Student: The target is a Gammaproteobacteria protein with an HNH endonuclease signature motif, possibly just one domain of it. Its sequence is MSKPRISLKKPRNRAFNQQQGRCYYCGTLMWAKSPKEVISKLKVTKKQAESLMCTGEHLTAHRDGGDDSYENIVAACLYCNQKRHKRKDDLSPVKYKALVKRRLEKGRWRNW

The binder is a nanobody, numbered sequentially rather than by an antibody scheme, and it starts as EVQLVESGGGLVQAGGSLRLSCVASGIGYTLYNMAWYRQPPGNERDWVATIIGRSTNYADSVKGRFTVSRDNAKNTLYLQMNSLEPEDTATYYCWDELRNIWGQGTLVTVSS

Predicted structure:
Amino acid sequence: MSKPRISLKKPRNRAFNQQQGRCYYCGTLMWAKSPKEVISKLKVTKKQAESLMCTGEHLTAHRDGGDDSYENIVAACLYCNQKRHKRKDDLSPVKYKALVKRRLEKGRWRNW
Amino acid sequence: EVQLVESGGGLVQAGGSLRLSCVASGIGYTLYNMAWYRQPPGNERDWVATIIGRSTNYADSVKGRFTVSRDNAKNTLYLQMNSLEPEDTATYYCWDELRNIWGQGTLVTVSS
């Protein structure tokens, strides 16, 4: 069972604010309290907004000695978070960010 | 560093068509999450169309008449405007969501 999101809520919210509400990986605006935050600004549908929910993301995984401290948590949208964690390879956050950037440049990030 | 330049505006008769272009220069990223807004004379800036990822959304007032598209090879966002009406008269702006920058605008005047 995954950790409850509430356990990462404080460092996530700090990262969200420091990142001006933008995803660490893809750079698009996220929502933290209500999807209406991005619907009004980006003119996306409610279904599209679900994938833009802000999540907490470890820079160093727990298995590699990472903790839940403020310094180790960045804010990432649900889409980028889920796609990263479905991968079989061991991409660091920096390498995953570069992969997402390359896909954005080709217009091939997000299925919607 | 990155600038957006709109072009293609002008004077057109009602019922006519125009295609607006928005070219990005100084490239770090390709165009990805983009939108068109318009500002009628003496009024606030109104949303027209959004292209985010592979999804497009339109204001009700332009649905079926306007089409937004993106050509990443040319770093250009387009707005094809058909069946133009006098109320479409406005300065049209492109917006890059990921960079949060605006172009300078291009004026479209639709005469009856």

Where is the site?

Tutor: It spans target loops and helices around R22 to L29, K41 to Q48, and L104 to W112, a surface rich in lysine and arginine. All structures and outcomes here are computed, with no measurement behind them. Each trial is compared with the parent, the best design so far.

Student: Would W95S, in the binder's CDR3, be a gain or a loss for binding?

Tutor: A large predicted loss, with no reliable pose. W95 only grazes target K41 and L42, so its contacts hardly explain this. The ring may support the binder's own loop in a way that small serine cannot.

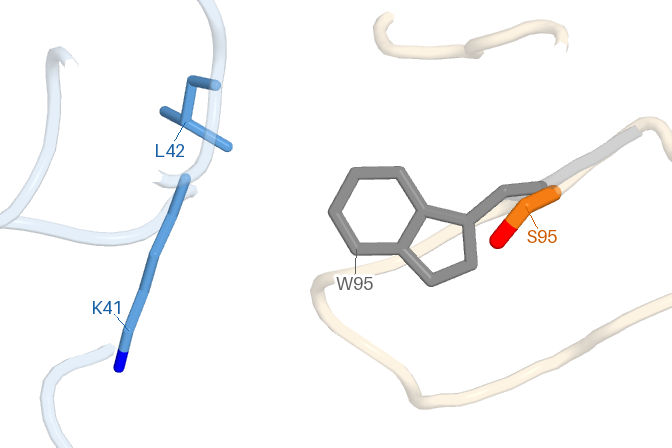
W95S laid onto the parent's pose near K41 and L42, with the old side chain gray, the new one orange and target residues blue. The close-ups each come from a single predicted structure, whose polar contacts are dashed; the text counts only contacts that most of the models share.

Student: Is T30W, in CDR1, bad news for binding?

Tutor: No, good news: predicted binding rises. T30 rests against target E105, whereas tryptophan covers L104 too, and binder R54 gains packing on target W112. The broad ring probably buries more nonpolar surface on that helix. W30 is carried forward.

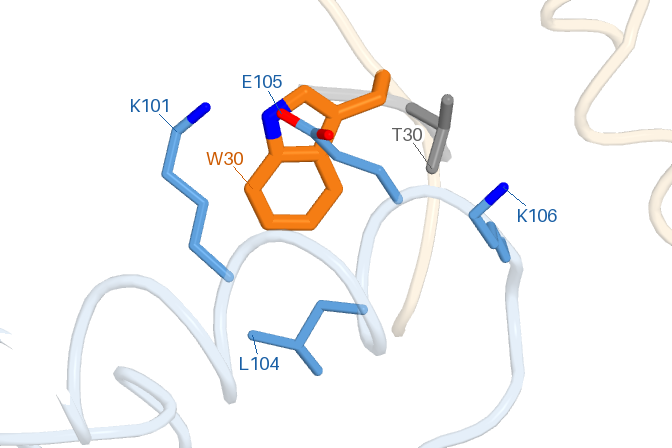
T30W beside target K101, L104, E105 and K106.

Student: Is N33K, also in CDR1, likely to hurt the interaction?

Tutor: Yes, it is predicted to hurt badly, and no convincing pose emerges. N33 hydrogen-bonds to target T28. Lysine is longer and brings positive charge toward an already basic surface, so it may suit neither the space nor the surroundings.

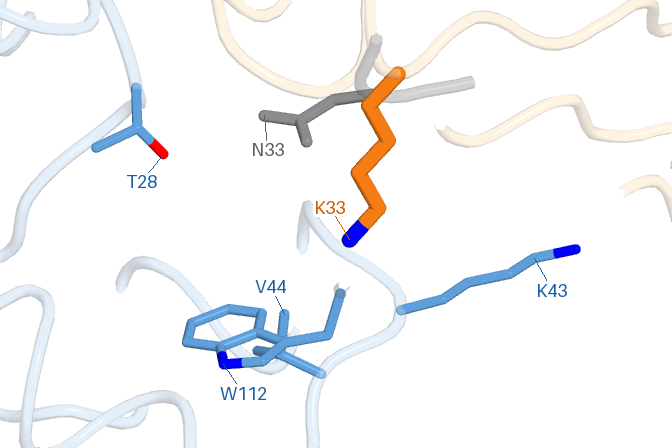
N33K with target T28, K43, V44 and W112.

Student: My colleague thinks L98N, in CDR3, binds more poorly than the parent. Is that true?

Tutor: The prediction agrees, by a wide margin. Leucine lies against target G27, while asparagine instead hydrogen-bonds to the backbone of C26. Binder Y32 also loses its packing on target W109, and binder R54 its packing on W112. Nonpolar cover seems worth more here than the new bond.

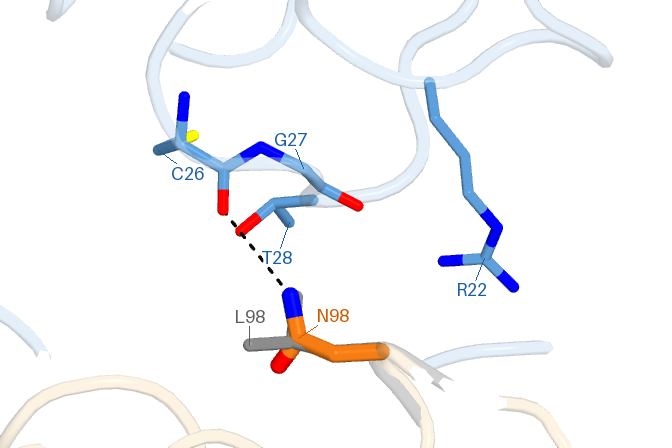
L98N near target R22, C26, G27 and T28.

Student: Is S55D, in CDR2, a gain-of-affinity substitution?

Tutor: No, predicted affinity is about unchanged, so S55 stays. Both residues hydrogen-bond to target Q48 and sit against W112, so aspartate appears to do the same job. Binder R54 loses its contacts with W112 at no evident net cost.

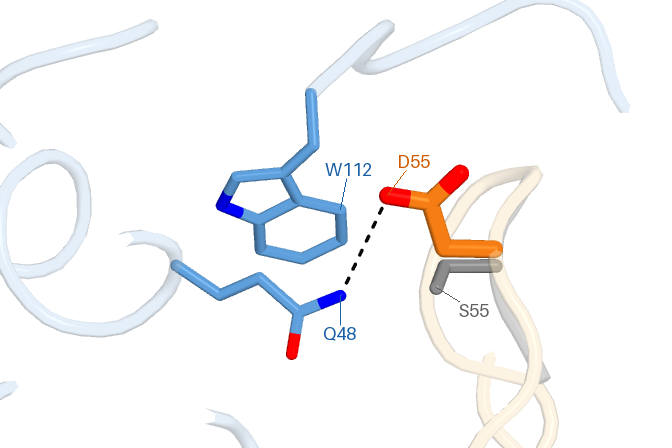
S55D next to target Q48 and W112.

Student: Would R54G, next door, make the binder lose grip?

Tutor: No, its modelled grip stays about the same, and R54 remains. Arginine packs against target W112 and shares a backbone hydrogen bond with it, but lies near the like charge of R108. Glycine makes a backbone bond with R110 instead, and binder I52 gains one to W112. Lost packing and relieved repulsion may cancel out.

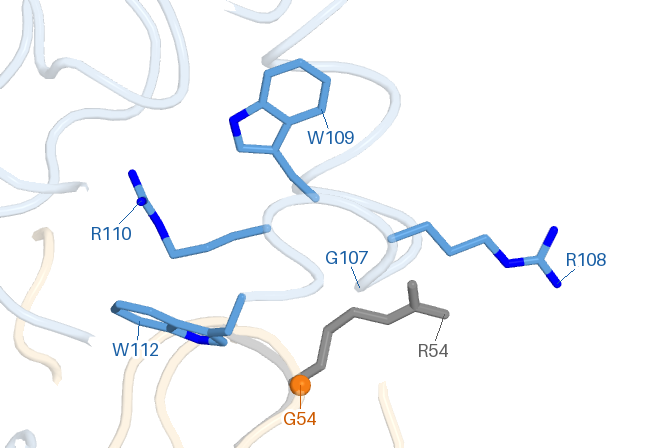
R54G with target G107, R108, W109, R110 and W112.

Student: Would W30K with N33G be a gain or a loss?

Tutor: A large computed loss. K30 touches target E105 and K106 but leaves L104, and G33 gives up the T28 bond without a lasting replacement. Binder Y32 lets go of target W109, and binder I52 of V44. Either substitution could be responsible.

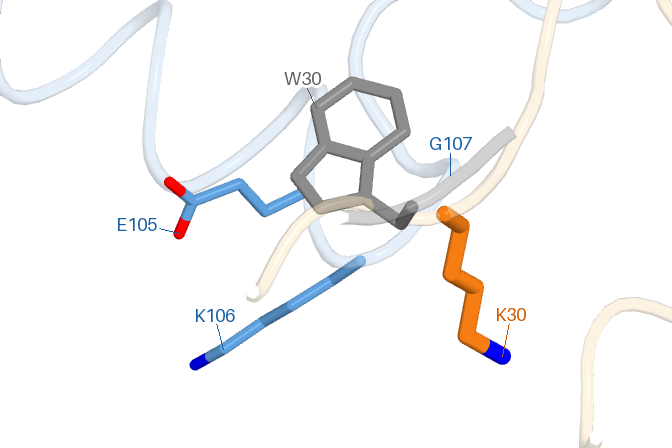
W30K near target E105, K106 and G107, with the parent laid onto the new pose.

Student: Is L98D bad news for binding?

Tutor: Yes, predicted binding suffers severely, with no dependable pose. Aspartate removes the leucine that covers target G27. As with asparagine, a short polar group seems a poor replacement, even with a charge opposite to that of nearby target R22.

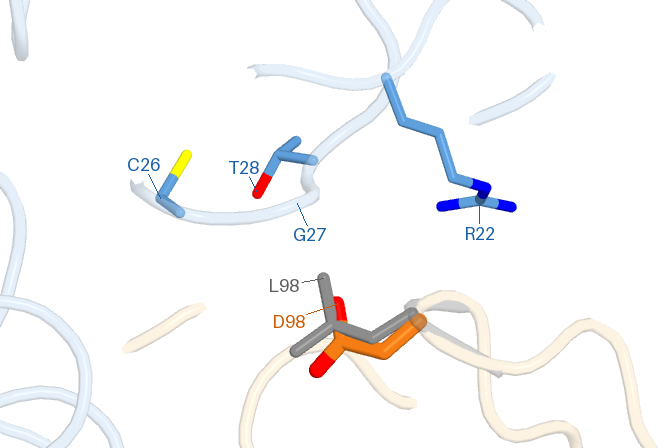
L98D laid onto the parent's pose beside target R22, C26, G27 and T28.

Student: Is N57L, in CDR2, likely to hurt?

Tutor: Yes, it likely does. Asparagine hydrogen-bonds to the backbone of target K43. Leucine's side chain cannot, and it merely brushes K43, T45 and Q48. New contacts elsewhere, with target R110, N111 and W112, apparently fail to offset that and the loss of binder Y32's packing on W109.

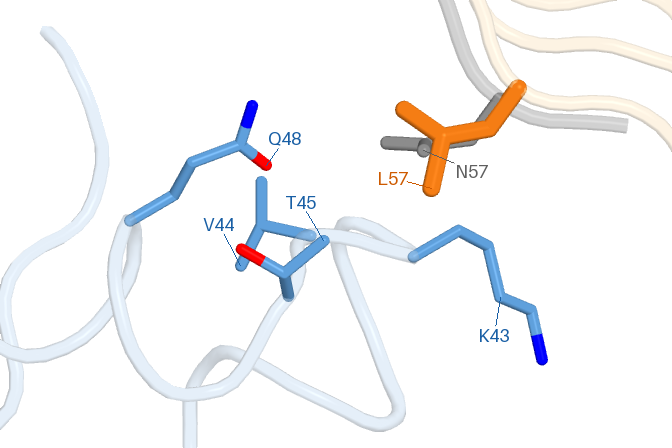
N57L facing target K43, V44, T45 and Q48.

Student: Is my colleague right that N33Y binds more poorly than the parent?

Tutor: Yes, far more poorly in the prediction. Tyrosine keeps a hydrogen bond to target T28, packs against it and adds a bond to R110. Yet binder Y32 loses W109, and binder I52 loses V44. The bulky ring may push its neighbours out of place, which would fit lysine's result too.

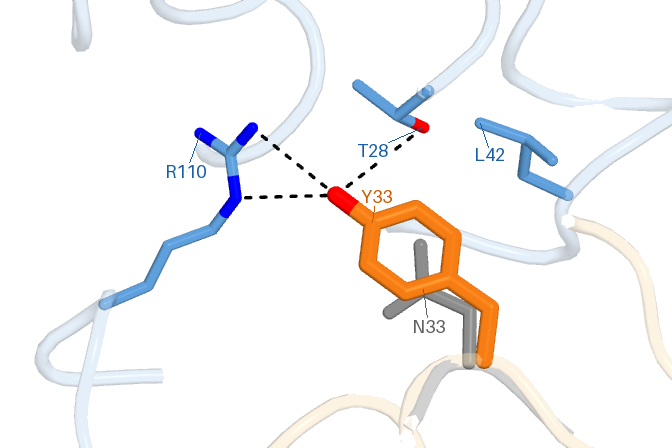
N33Y among target T28, L42 and R110.

Student: Is E97L, in CDR3, a gain-of-affinity substitution?

Tutor: No, it sharply reduces predicted affinity and leaves the pose uncertain. E97 forms a salt bridge with target R22, hydrogen-bonds to the backbone of L29 and packs against L42. Leucine could supply packing, but not the carboxylate that probably anchors this loop.

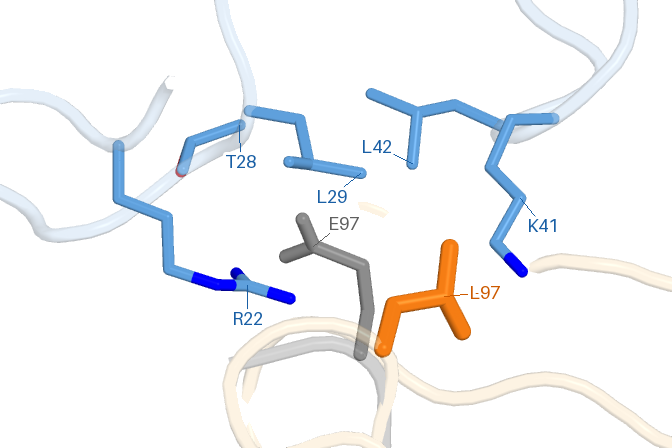
E97L laid onto the parent's pose near target R22, T28, L29, K41 and L42.

Student: With N57D and N100Q together, would the binder lose grip?

Tutor: Yes, its expected grip loosens greatly, and no trustworthy pose appears. Aspartate lacks the amide hydrogens that N57 can offer the backbone carbonyl of target K43. N100, in CDR3, scarcely reaches target R22. That makes N57D the likelier cause, but the pair cannot be separated.

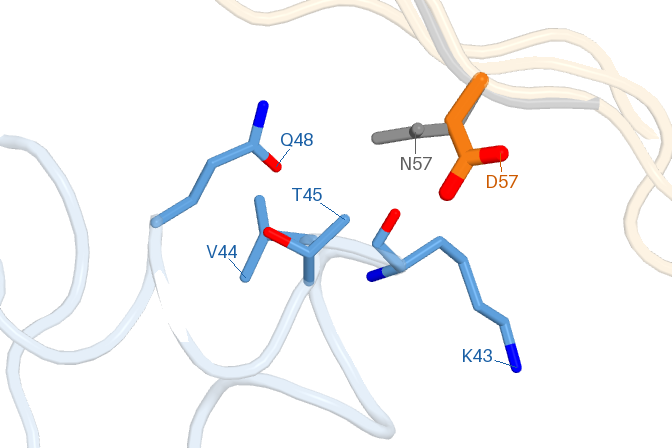
N57D laid onto the parent's pose by target K43, V44, T45 and Q48.

Student: Would G53S in CDR2, with L98Y, be a gain or a loss?

Tutor: A predicted gain, and both are carried forward. G53 only skims target W109, R110 and W112, while serine hydrogen-bonds to the W112 backbone. Y98 keeps leucine's contact with G27 and adds R22, as suits a ring beside arginine. Binder Y32 trades G107 and W109 for bonds to the backbones of C26 and T28. Neither substitution can take sole credit.

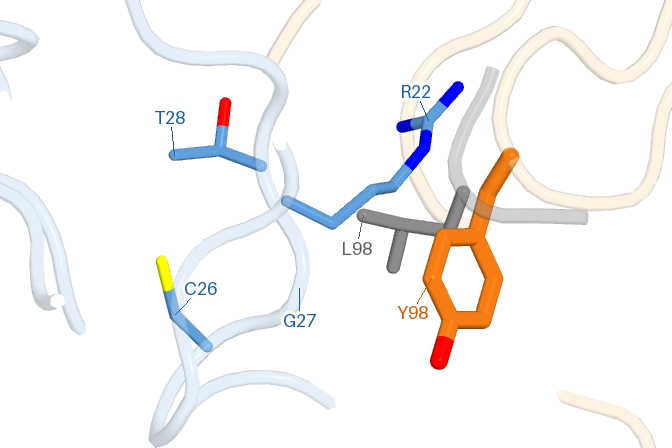
L98Y with target R22, C26, G27 and T28.

Student: Is E97I bad news on this new parent?

Tutor: Yes, predicted binding falls steeply, without a credible pose. Here E97 still pairs with target R22 and rests on L42. Isoleucine, like leucine, is uncharged, which strengthens the inference that the salt bridge matters.

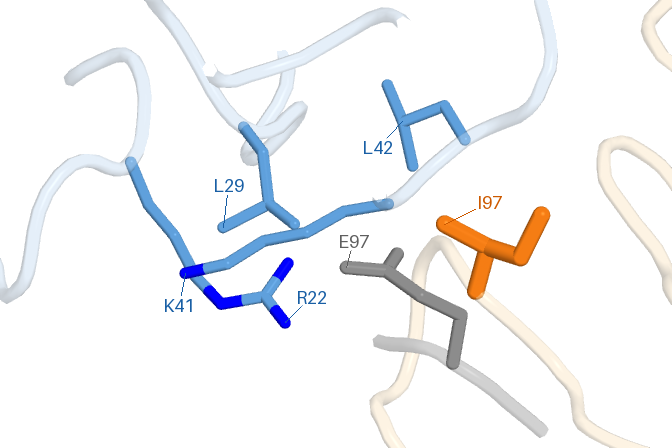
E97I near target R22, L29, K41 and L42.

Student: Is Y32T, in CDR1, together with S53T likely to hurt?

Tutor: Yes, the modelled interaction is much weaker. Y32 bonds to the backbones of target C26 and T28 and packs against C26 and L104, whereas the shorter T32 holds no stable contact. T53 loses the bond to W112 and barely reaches the target, and binder W95 comes off K41. Both positions lose contacts, so the blame cannot be assigned.

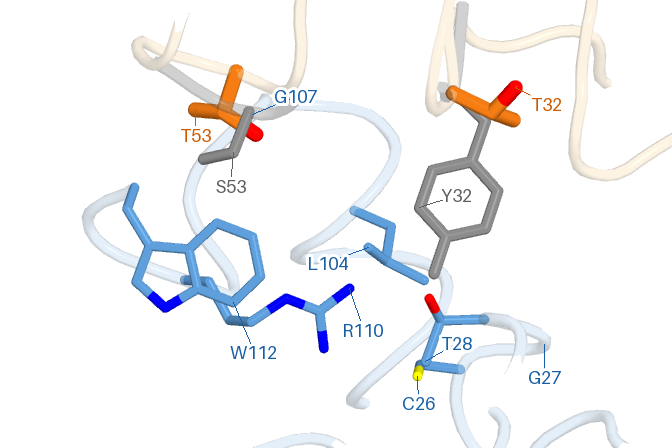
Y32T and S53T with target C26, G27, T28, L104, G107, R110 and W112.

Student: My colleague expects S53Q to bind more poorly than the parent. Does it?

Tutor: No, it is predicted to bind more strongly, and Q53 is carried forward. In place of serine's bond to target W112, glutamine bonds to the backbones of L104, R108 and W109 and packs against L104, G107, W109 and R110. Binder N57 also gains a bond to Q48. Glutamine's length probably lets its amide reach backbone groups where the helix turns into a loop.

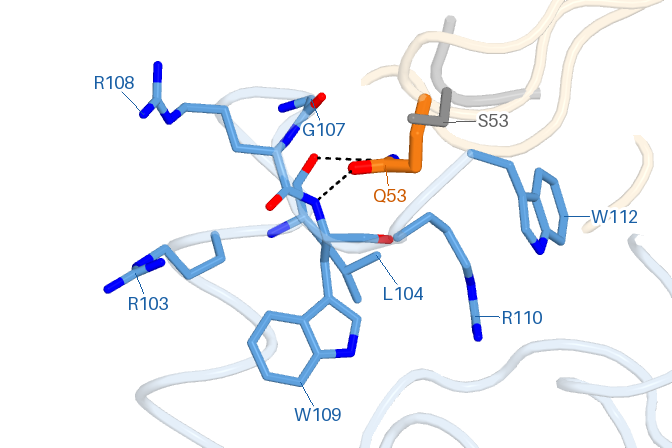
S53Q among target R103, L104, G107, R108, W109, R110 and W112.

Student: Does R54V with E97W improve affinity?

Tutor: No, computed affinity drops heavily, and the pose is unresolved. In the parent, R54 bonds to the backbone of target R110, and E97 pairs with R22 while packing against K41 and L42. Earlier results at both positions point toward the lost glutamate, though valine's part is not isolated.

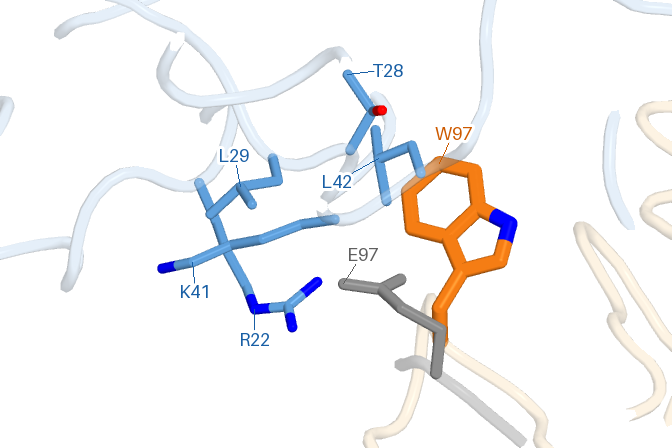
E97W laid onto the parent's pose beside target R22, T28, L29, K41 and L42.

Student: Which design comes out best overall?

Tutor: The one carrying T30W, G53Q and L98Y. It is predicted to bind far better than the start, with a confidently modelled interface. Its sequence is EVQLVESGGGLVQAGGSLRLSCVASGIGYWLYNMAWYRQPPGNERDWVATIIQRSTNYADSVKGRFTVSRDNAKNTLYLQMNSLEPEDTATYYCWDEYRNIWGQGTLVTVSS

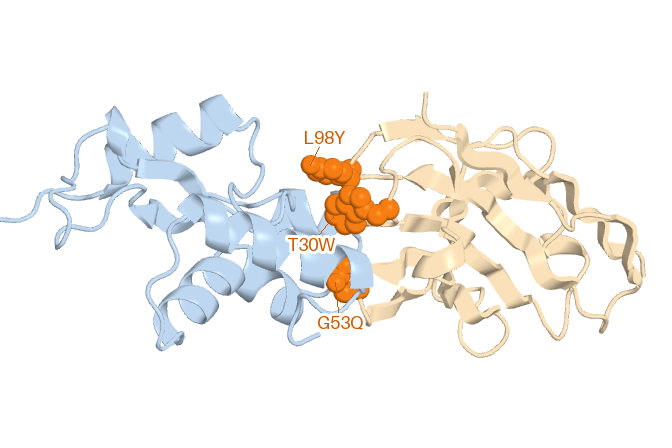
The whole final complex, with the target pale blue, the binder pale orange and side chains that differ from the start as orange spheres.

Student: So what does this target want from a binder?

Tutor: The predictions favor glutamate at binder position 97, facing target R22, and neutral hydrogen-bonding amides at three positions: Q53 for the backbone from L104 to W109, N57 for K43 and Q48, and a compact asparagine at 33, which meets T28 in the earlier designs.

They also favor large rings: W30 on target L104 and E105, and W95 near K41. Y32, between C26 and L104, and Y98, over R22 and G27, fit that pattern, though their evidence comes from paired substitutions. Binder positions 54 and 55 look more tolerant, accepting glycine and aspartate respectively.

The predictions argue against nonpolar residues at 97, leucine at 57, long or bulky side chains at 33, serine at 95 and short polar residues at 98. Although the site is basic, added negative charge brings no predicted gain where it is tried, so each side chain should match its immediate partners.